Biochemist: Which surface does this nanobody cover? The target is a STAS domain-containing protein from Rhodospirillales.

Target sequence: MQAAERTYPVDVPGVGHFVFRKRLIRDQIRIQAEAVRITGGPTDDPDLKDISLAMATLIVLIKEAPAGWNVEYLDPLDRDVSAELWKVFGALRVAEDRFRGGA

Starting nanobody: QVQLVESGGGSVQAGGSLRLSCAASGNISNIMVMGWFRQAPGKEREGVAALFKFFDRTYYADSVKGRFTVSLDNAKNTVYLQMNSLKPEDTALYYCAAGDYYYFRETLEPSNYSYWGQGTQVTVSA

Backbone model:
């Protein structure tokens, strides 16, 4: 059995229950690589950069998600789907900010 | 409940600068976006600048790009709007706003914001 992975639970209103990994420096490297993979290469569109980075963050840091929820099936240009992406991403960022504020 | 209090408005001649401040208080931990909007007499409220709190990503109306800068002081929970090279057409009542959600390509849409300040007047004379 691996040593316990640092994770924390978050309830995302209207979406469900998630478990996220605590972000490490190696995760930032993985997130950057995944964001570039999502866009198929570098992009100058700041909105696509932001959404690809949000998707990549969730791909790397989600340990558990509600049944049937999968960030890779979200259409980043669909307004309703994009709102759900940002609800989950924002909840992760709020939780991460509490780590720093609560230290 | 979130409260927003704007300050820093006033009168300035064209070419001048002003810095607006917006202090946020209350249950602010779930705020994802903060932005500045303006409304001139007889016109609809329009987005000026916005900031996604957790990415340091900023958004600007085309009419203010290169002249205005939005920023956030997390320690003070205060968002700023630095307005340089002001023009008479920048005259308006400026509002601070905050939202619980970030909407792709719609960060300057007033309907996506839940909390609003009372506004601070900016007047730019020729």
């Amino acid at each position: 059995m691996q040593a316990a992975e640092r994770t924390y639970p978050v309830d995302v209103p209207g979406v469900g229950h998630f478990v996220f990994r605590k972000r490490l420096i190696r995760d930032q490297i993985r997130i950057q690589a995944e964001a570039v993979r999502i866009t198929g290469g570098p992009t100058d569109d700041p909105d696509l950069k932001d959404i690809s980075l949000a998707m990549a963050t969730l791909i790397v840091l989600i340990k558990e998600a509600p049944a049937g929820w999968n960030v890779e099936y979200l259409d980043p240009l669909d307004r309703d789907v994009s709102a759900e992406l940002w609800k989950v991403f924002g909840a992760l960022r709020v939780a991460e900010d509490r780590f720093r504020g609560g230290a | 409940q979130v409260q927003l209090v704007e300050s820093g408005g006033g009168s300035v001649q064209a070419g001048g600068s002003l810095r607006l401040s917006c202090a946020a208080s209350g249950n602010i931990s779930n705020i994802m976006v903060m932005g500045w909007f303006r409304q001139a007499p007889g016109k609809e409220r329009e987005g000026v600048a916005a900031l996604f709190k957790f990415f340091d990503r900023t958004y600007y109306a085309d009419s203010v790009k290169g002249r205005f800068t939005v920023s956030l002081d997390n320690a003070k929970n205060t968002v700023y709007l630095q307005m340089n090279s002001l023009k008479p057409e920048d005259t308006a009542l400026y509002y601070c706003a905050a939202g619980d959600y970030y909407y792709f390509r719609e960060t300057l849409e007033p309907s996506n914001y839940s909390y609003w300040g009372q506004g601070t007047q900016v007047t730019v004379s020729a």

Structural biologist: A mostly helical one. Target W86 and F89 offer hydrophobic surface, with the acidic D45, D47 and D50 and the basic R79 nearby. Numbering is sequential along each chain, not an antibody scheme. All structures and changes in binding here come from computation, not measurement.

Biochemist: Taking the start as our working design, what do binder mutations F52D, F55H and Y103H do?

Structural biologist: Predicted affinity falls. In CDR2, F52 and F55 lie against target W86 and F89, while Y103 in CDR3 rests on R79 and A83. The mutant has no reliable pose, but polar replacements plausibly suit that aromatic patch poorly.

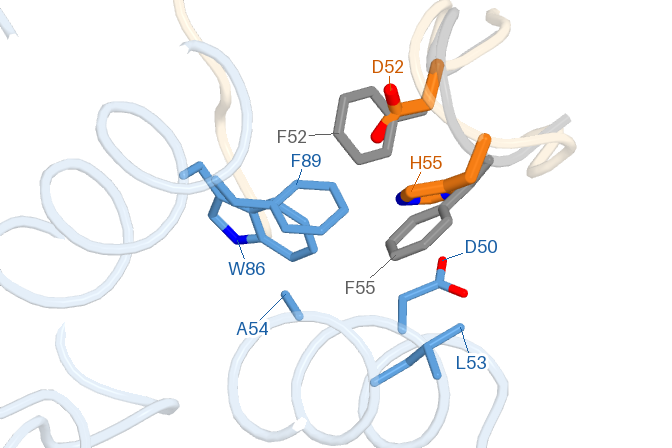
F55H and F52D overlaid on the earlier pose near L53, W86 and F89, with old side chains gray, new ones orange and target residues blue. Only one of the repeated predictions is pictured each time, with dashes for its possible hydrogen bonds; some don't hold up in repeat predictions, and the text doesn't count them.

Biochemist: And F52G, Y101D and F104R?

Structural biologist: This mutant underperforms in silico. Glycine removes the ring at 52, and charges replace CDR3 rings that touch target K87 (Y101) and D47, I51 and L77 (F104). Its placement is uncertain, and the effects cannot be separated.

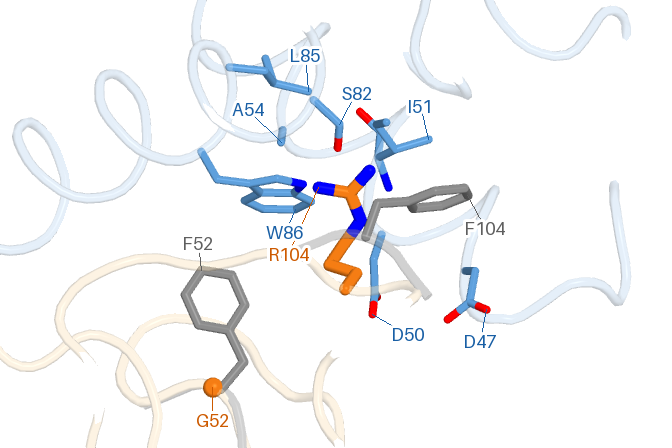
F104R and F52G overlaid on the earlier pose near D47, I51 and W86.

Biochemist: What about F54L alone, in CDR2?

Structural biologist: Predicted affinity holds about level. F54 leans on target R93; leucine meets F89 and G90 and makes a backbone hydrogen bond with R93. Binder F104 also reaches L48, and R105 trades its D47 salt bridge for a backbone hydrogen bond. These exchanges may cancel, and F54 stays.

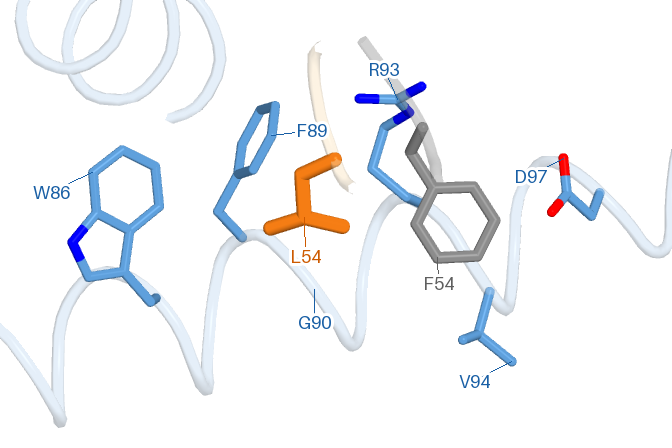
F54L beside target F89, G90 and R93.

Biochemist: M32L, F54P and Y101D together?

Structural biologist: Predicted affinity drops. The original residues touch target G90, R93 and K87 respectively, and the replacements cannot be placed with confidence. Proline might distort CDR2, but no one mutation can be blamed.

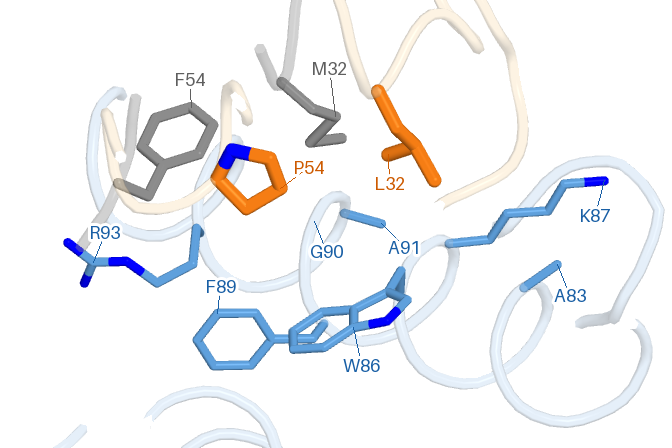
F54P and M32L near target W86, G90 and R93.

Biochemist: How do R57N, F104M and E106Q fare?

Structural biologist: They underperform in silico, with no dependable pose. Binder R57 pairs with target D50, and E106 with R79, so neutral amides give up those salt bridges. That may be the cost, though the F104 ring against I51 goes too.

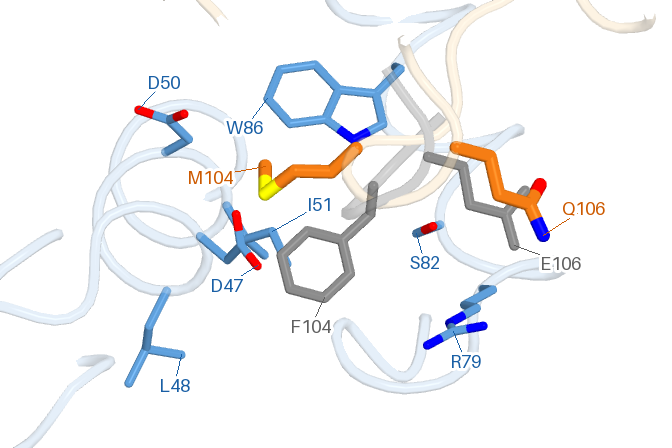
F104M and E106Q near target D47, I51 and R79.

Biochemist: What happens with Y101A, F104Q and S114D?

Structural biologist: Predicted affinity rises sharply. Alanine gives up the tyrosine's contact with target K87 and only grazes A83. Glutamine leaves I51 and L77 but stays against D47 and hydrogen-bonds to its backbone, which may suit this acidic edge better than a ring. Position 114 has no lasting contact before or after. The credit belongs to the set, which becomes the working design.

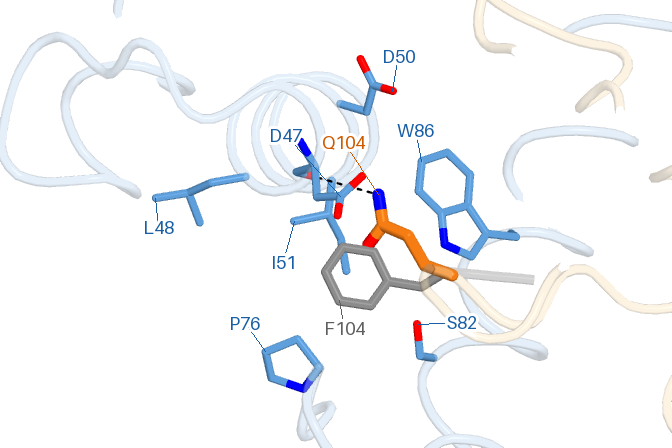
F104Q among target D47, D50, I51 and W86.

Biochemist: And F54L on this background?

Structural biologist: Here predicted affinity falls steeply. Leucine touches target F89, G90 and R93, just as phenylalanine now does, so local contacts don't explain it. Farther away, binder R105 loses its salt bridge to D45 and its packing against D47, which may contribute. A mutation's effect can depend on the surrounding sequence.

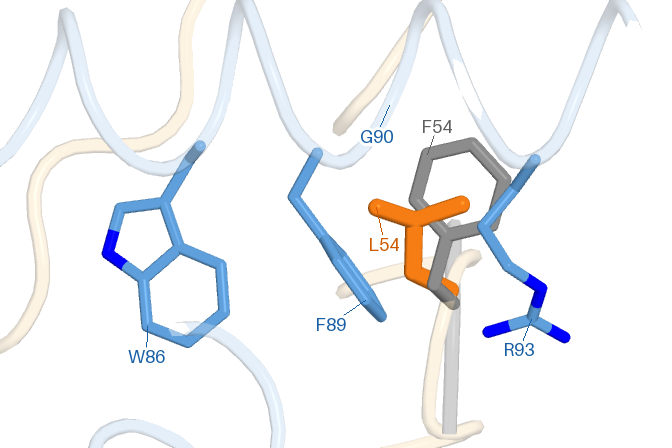
F54L next to target W86, F89, G90 and R93.

Biochemist: What does E106V do by itself?

Structural biologist: It underperforms badly in silico. Valine cannot replace the glutamate's salt bridge to target R79, and no trustworthy pose emerges. As this is a lone mutation, it suggests that the charge pair matters.

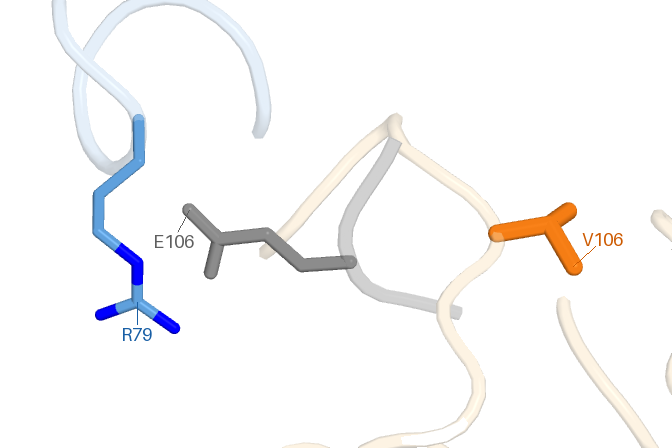
E106V overlaid on the earlier pose beside target R79.

Biochemist: F52L, R57M and R105N?

Structural biologist: Predicted affinity plunges. F52 sits against target W86, R57 meets P46 and pairs with D50, and R105 pairs with D45 and D47. The new pose is unresolved, but stripping positive charge from opposite an acidic patch is a likely cause.

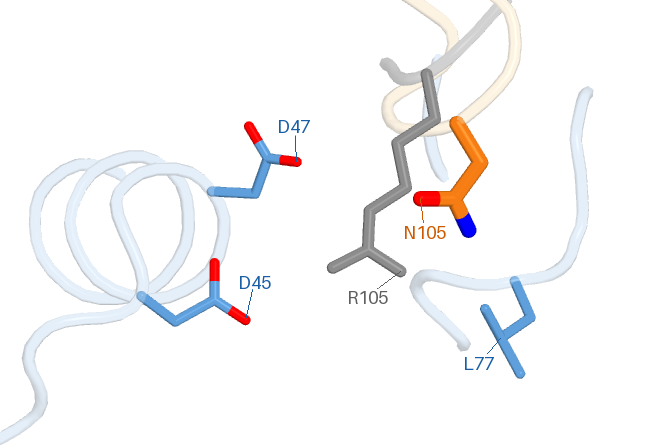
R105N near target D45, D47 and L77.

Biochemist: How about S29V in CDR1, with F52Y and Y103W?

Structural biologist: The mutant underperforms by a wide margin in silico, and the nanobody shifts. Serine skims target V94, and valine only brushes it and G90. Y52 loses steady contact with W86, and W103 keeps R79 but leaves A83. Binder R57 and Y102 gain hydrogen bonds to the P46 backbone and D47 respectively, yet F55 leaves L53, Q104 loses its hydrogen bond and R105 its bridge to D45. The bulkier rings may not fit the original arrangement.

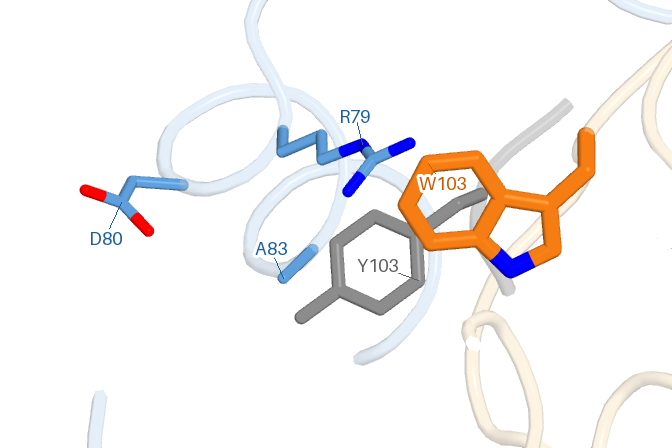
Y103W near target R79, D80 and A83.

Biochemist: And F54W, F55Q and Q104H?

Structural biologist: Predicted affinity falls a long way, leaving the pose in doubt. F54 covers target F89, G90 and R93, F55 spans D50, L53, W86 and F89, and Q104 bonds to the D47 backbone. Losing the broad hydrophobic contact at 55 is one possible reason.

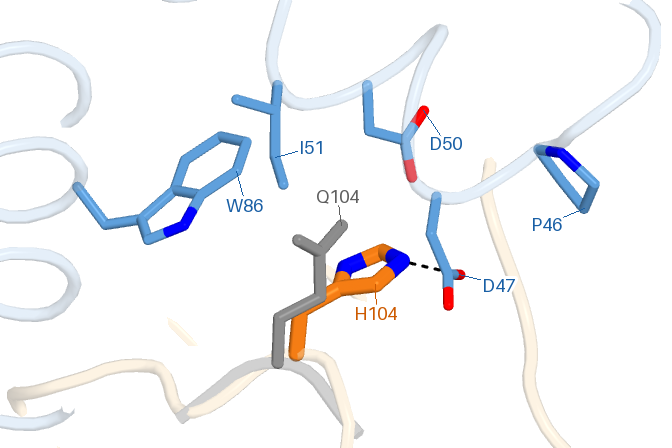
Q104H near target D47, D50 and W86.

Biochemist: What does S29T change?

Structural biologist: Predicted affinity is essentially unchanged. Threonine's extra methyl turns a glancing touch on target V94 into proper packing, apparently too little to matter. The working design keeps serine.

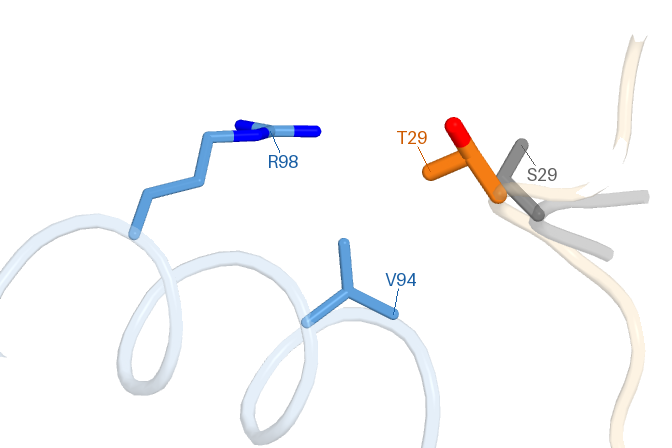
S29T beside target V94 and R98.

Biochemist: F55V, Y102N and R105Q?

Structural biologist: In silico, this mutant underperforms heavily. It removes the F55 and Y102 rings from target W86 and the R105 charge from D45 and D47. Either kind of loss could matter, and there is no credible pose to say more.

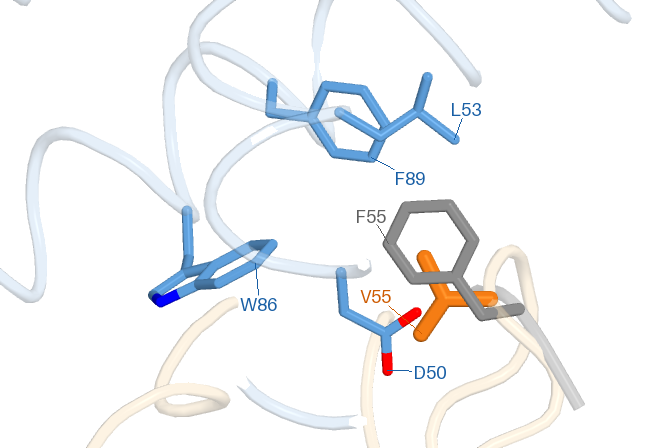
F55V near target D50, L53, W86 and F89.

Biochemist: What about F52H, E106G and N112S?

Structural biologist: There is a large fall in predicted affinity. F52 contacts target W86, while E106 and N112 hold R79 by a salt bridge and a hydrogen bond. The mutant cannot be positioned reliably, but the result fits the cost of losing E106 alone.

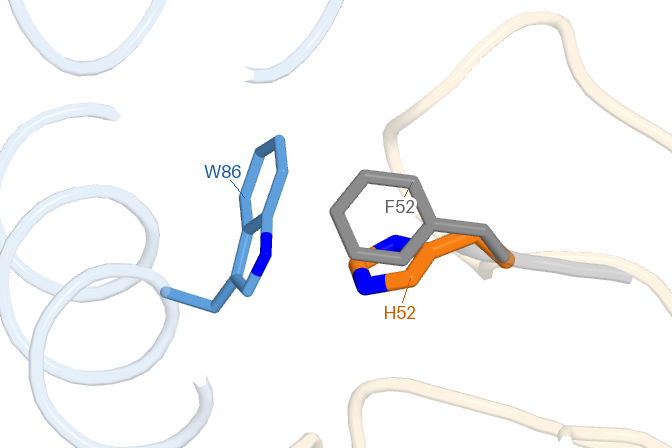
F52H overlaid on the earlier pose beside target W86.

Biochemist: And N112L on its own?

Structural biologist: It underperforms severely in silico, without a settled pose. Leucine's side chain cannot hydrogen-bond to target R79 as asparagine's can, so that arginine seems to need polar company.

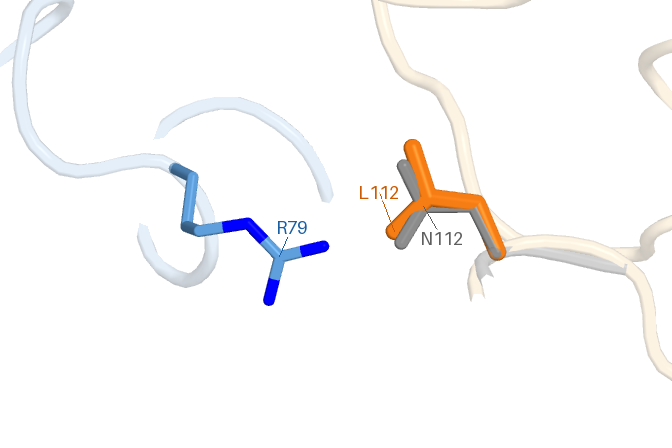
N112L overlaid on the earlier pose beside target R79.

Biochemist: How do S29D, D100E and E109I turn out?

Structural biologist: Predicted affinity rises. Where serine only skims target V94, aspartate settles against it and forms a salt bridge with R98. Since added packing alone does little in S29T, the charge is an appealing explanation. Positions 100 and 109 have no persistent target contact either way, but could act through CDR3's shape. All three join the working design.

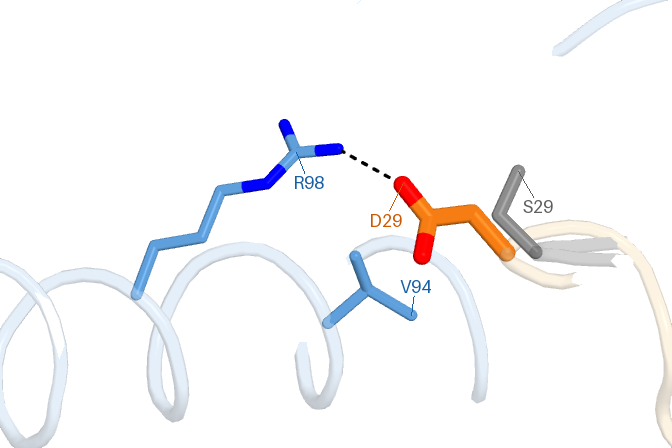
S29D beside target V94 and R98.

Biochemist: What about M32L alone, in CDR1?

Structural biologist: It outperforms the working design in silico and is kept. Methionine touches target W86 and G90, leucine only W86, so the contacts don't explain the gain. A less flexible hydrophobic side chain may simply sit better there.

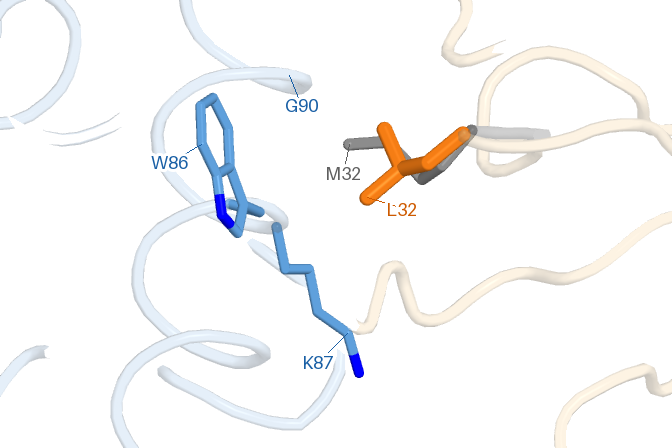
M32L near target W86, K87 and G90.

Biochemist: Which design is best overall?

Structural biologist: That one, carrying S29D, M32L, D100E, Y101A, F104Q, E109I and S114D. Its predicted affinity is far above the start's, and its interface is modelled with confidence.

Final nanobody: QVQLVESGGGSVQAGGSLRLSCAASGNIDNILVMGWFRQAPGKEREGVAALFKFFDRTYYADSVKGRFTVSLDNAKNTVYLQMNSLKPEDTALYYCAAGEAYYQRETLIPSNYDYWGQGTQVTVSA

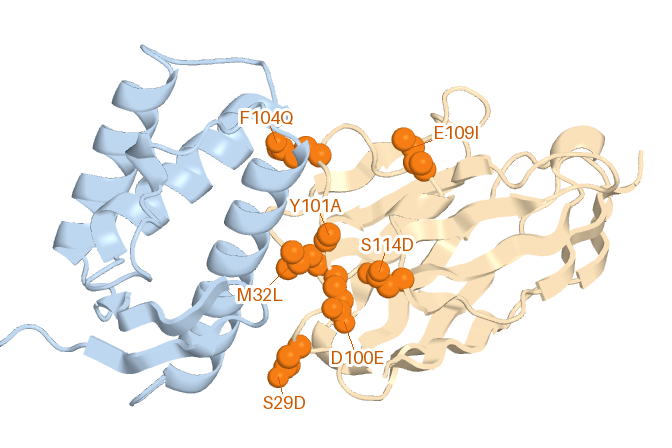
The final complex, with the target pale blue, the binder pale orange and side chains that differ from the start as orange spheres.

Biochemist: So what does this target want from a binder?

Structural biologist: The predictions favor a hydrophobic center with matched charges around it. Binder L32, F52, F55 and Y102 gather on target W86, F54 covers F89, G90 and R93, and Y103 rests on R79 and A83. The target's acidic patch takes arginines at binder 57 and 105, with Q104 bonding to the D47 backbone. Target R79 takes an acid at 106 and a hydrogen-bonding partner at 112.

Alanine at 101, glutamine at 104 and aspartate at 29 are favored only as parts of sets. In the final model, D29 still touches V94 but shows no steady bridge to R98.

The clearest things to avoid are hydrophobic replacements at 106 or 112, and leucine at 54 in the improved background. Replacing F52 or F55, or neutralizing R57 or R105, also goes with lower predicted affinity, though always alongside other mutations.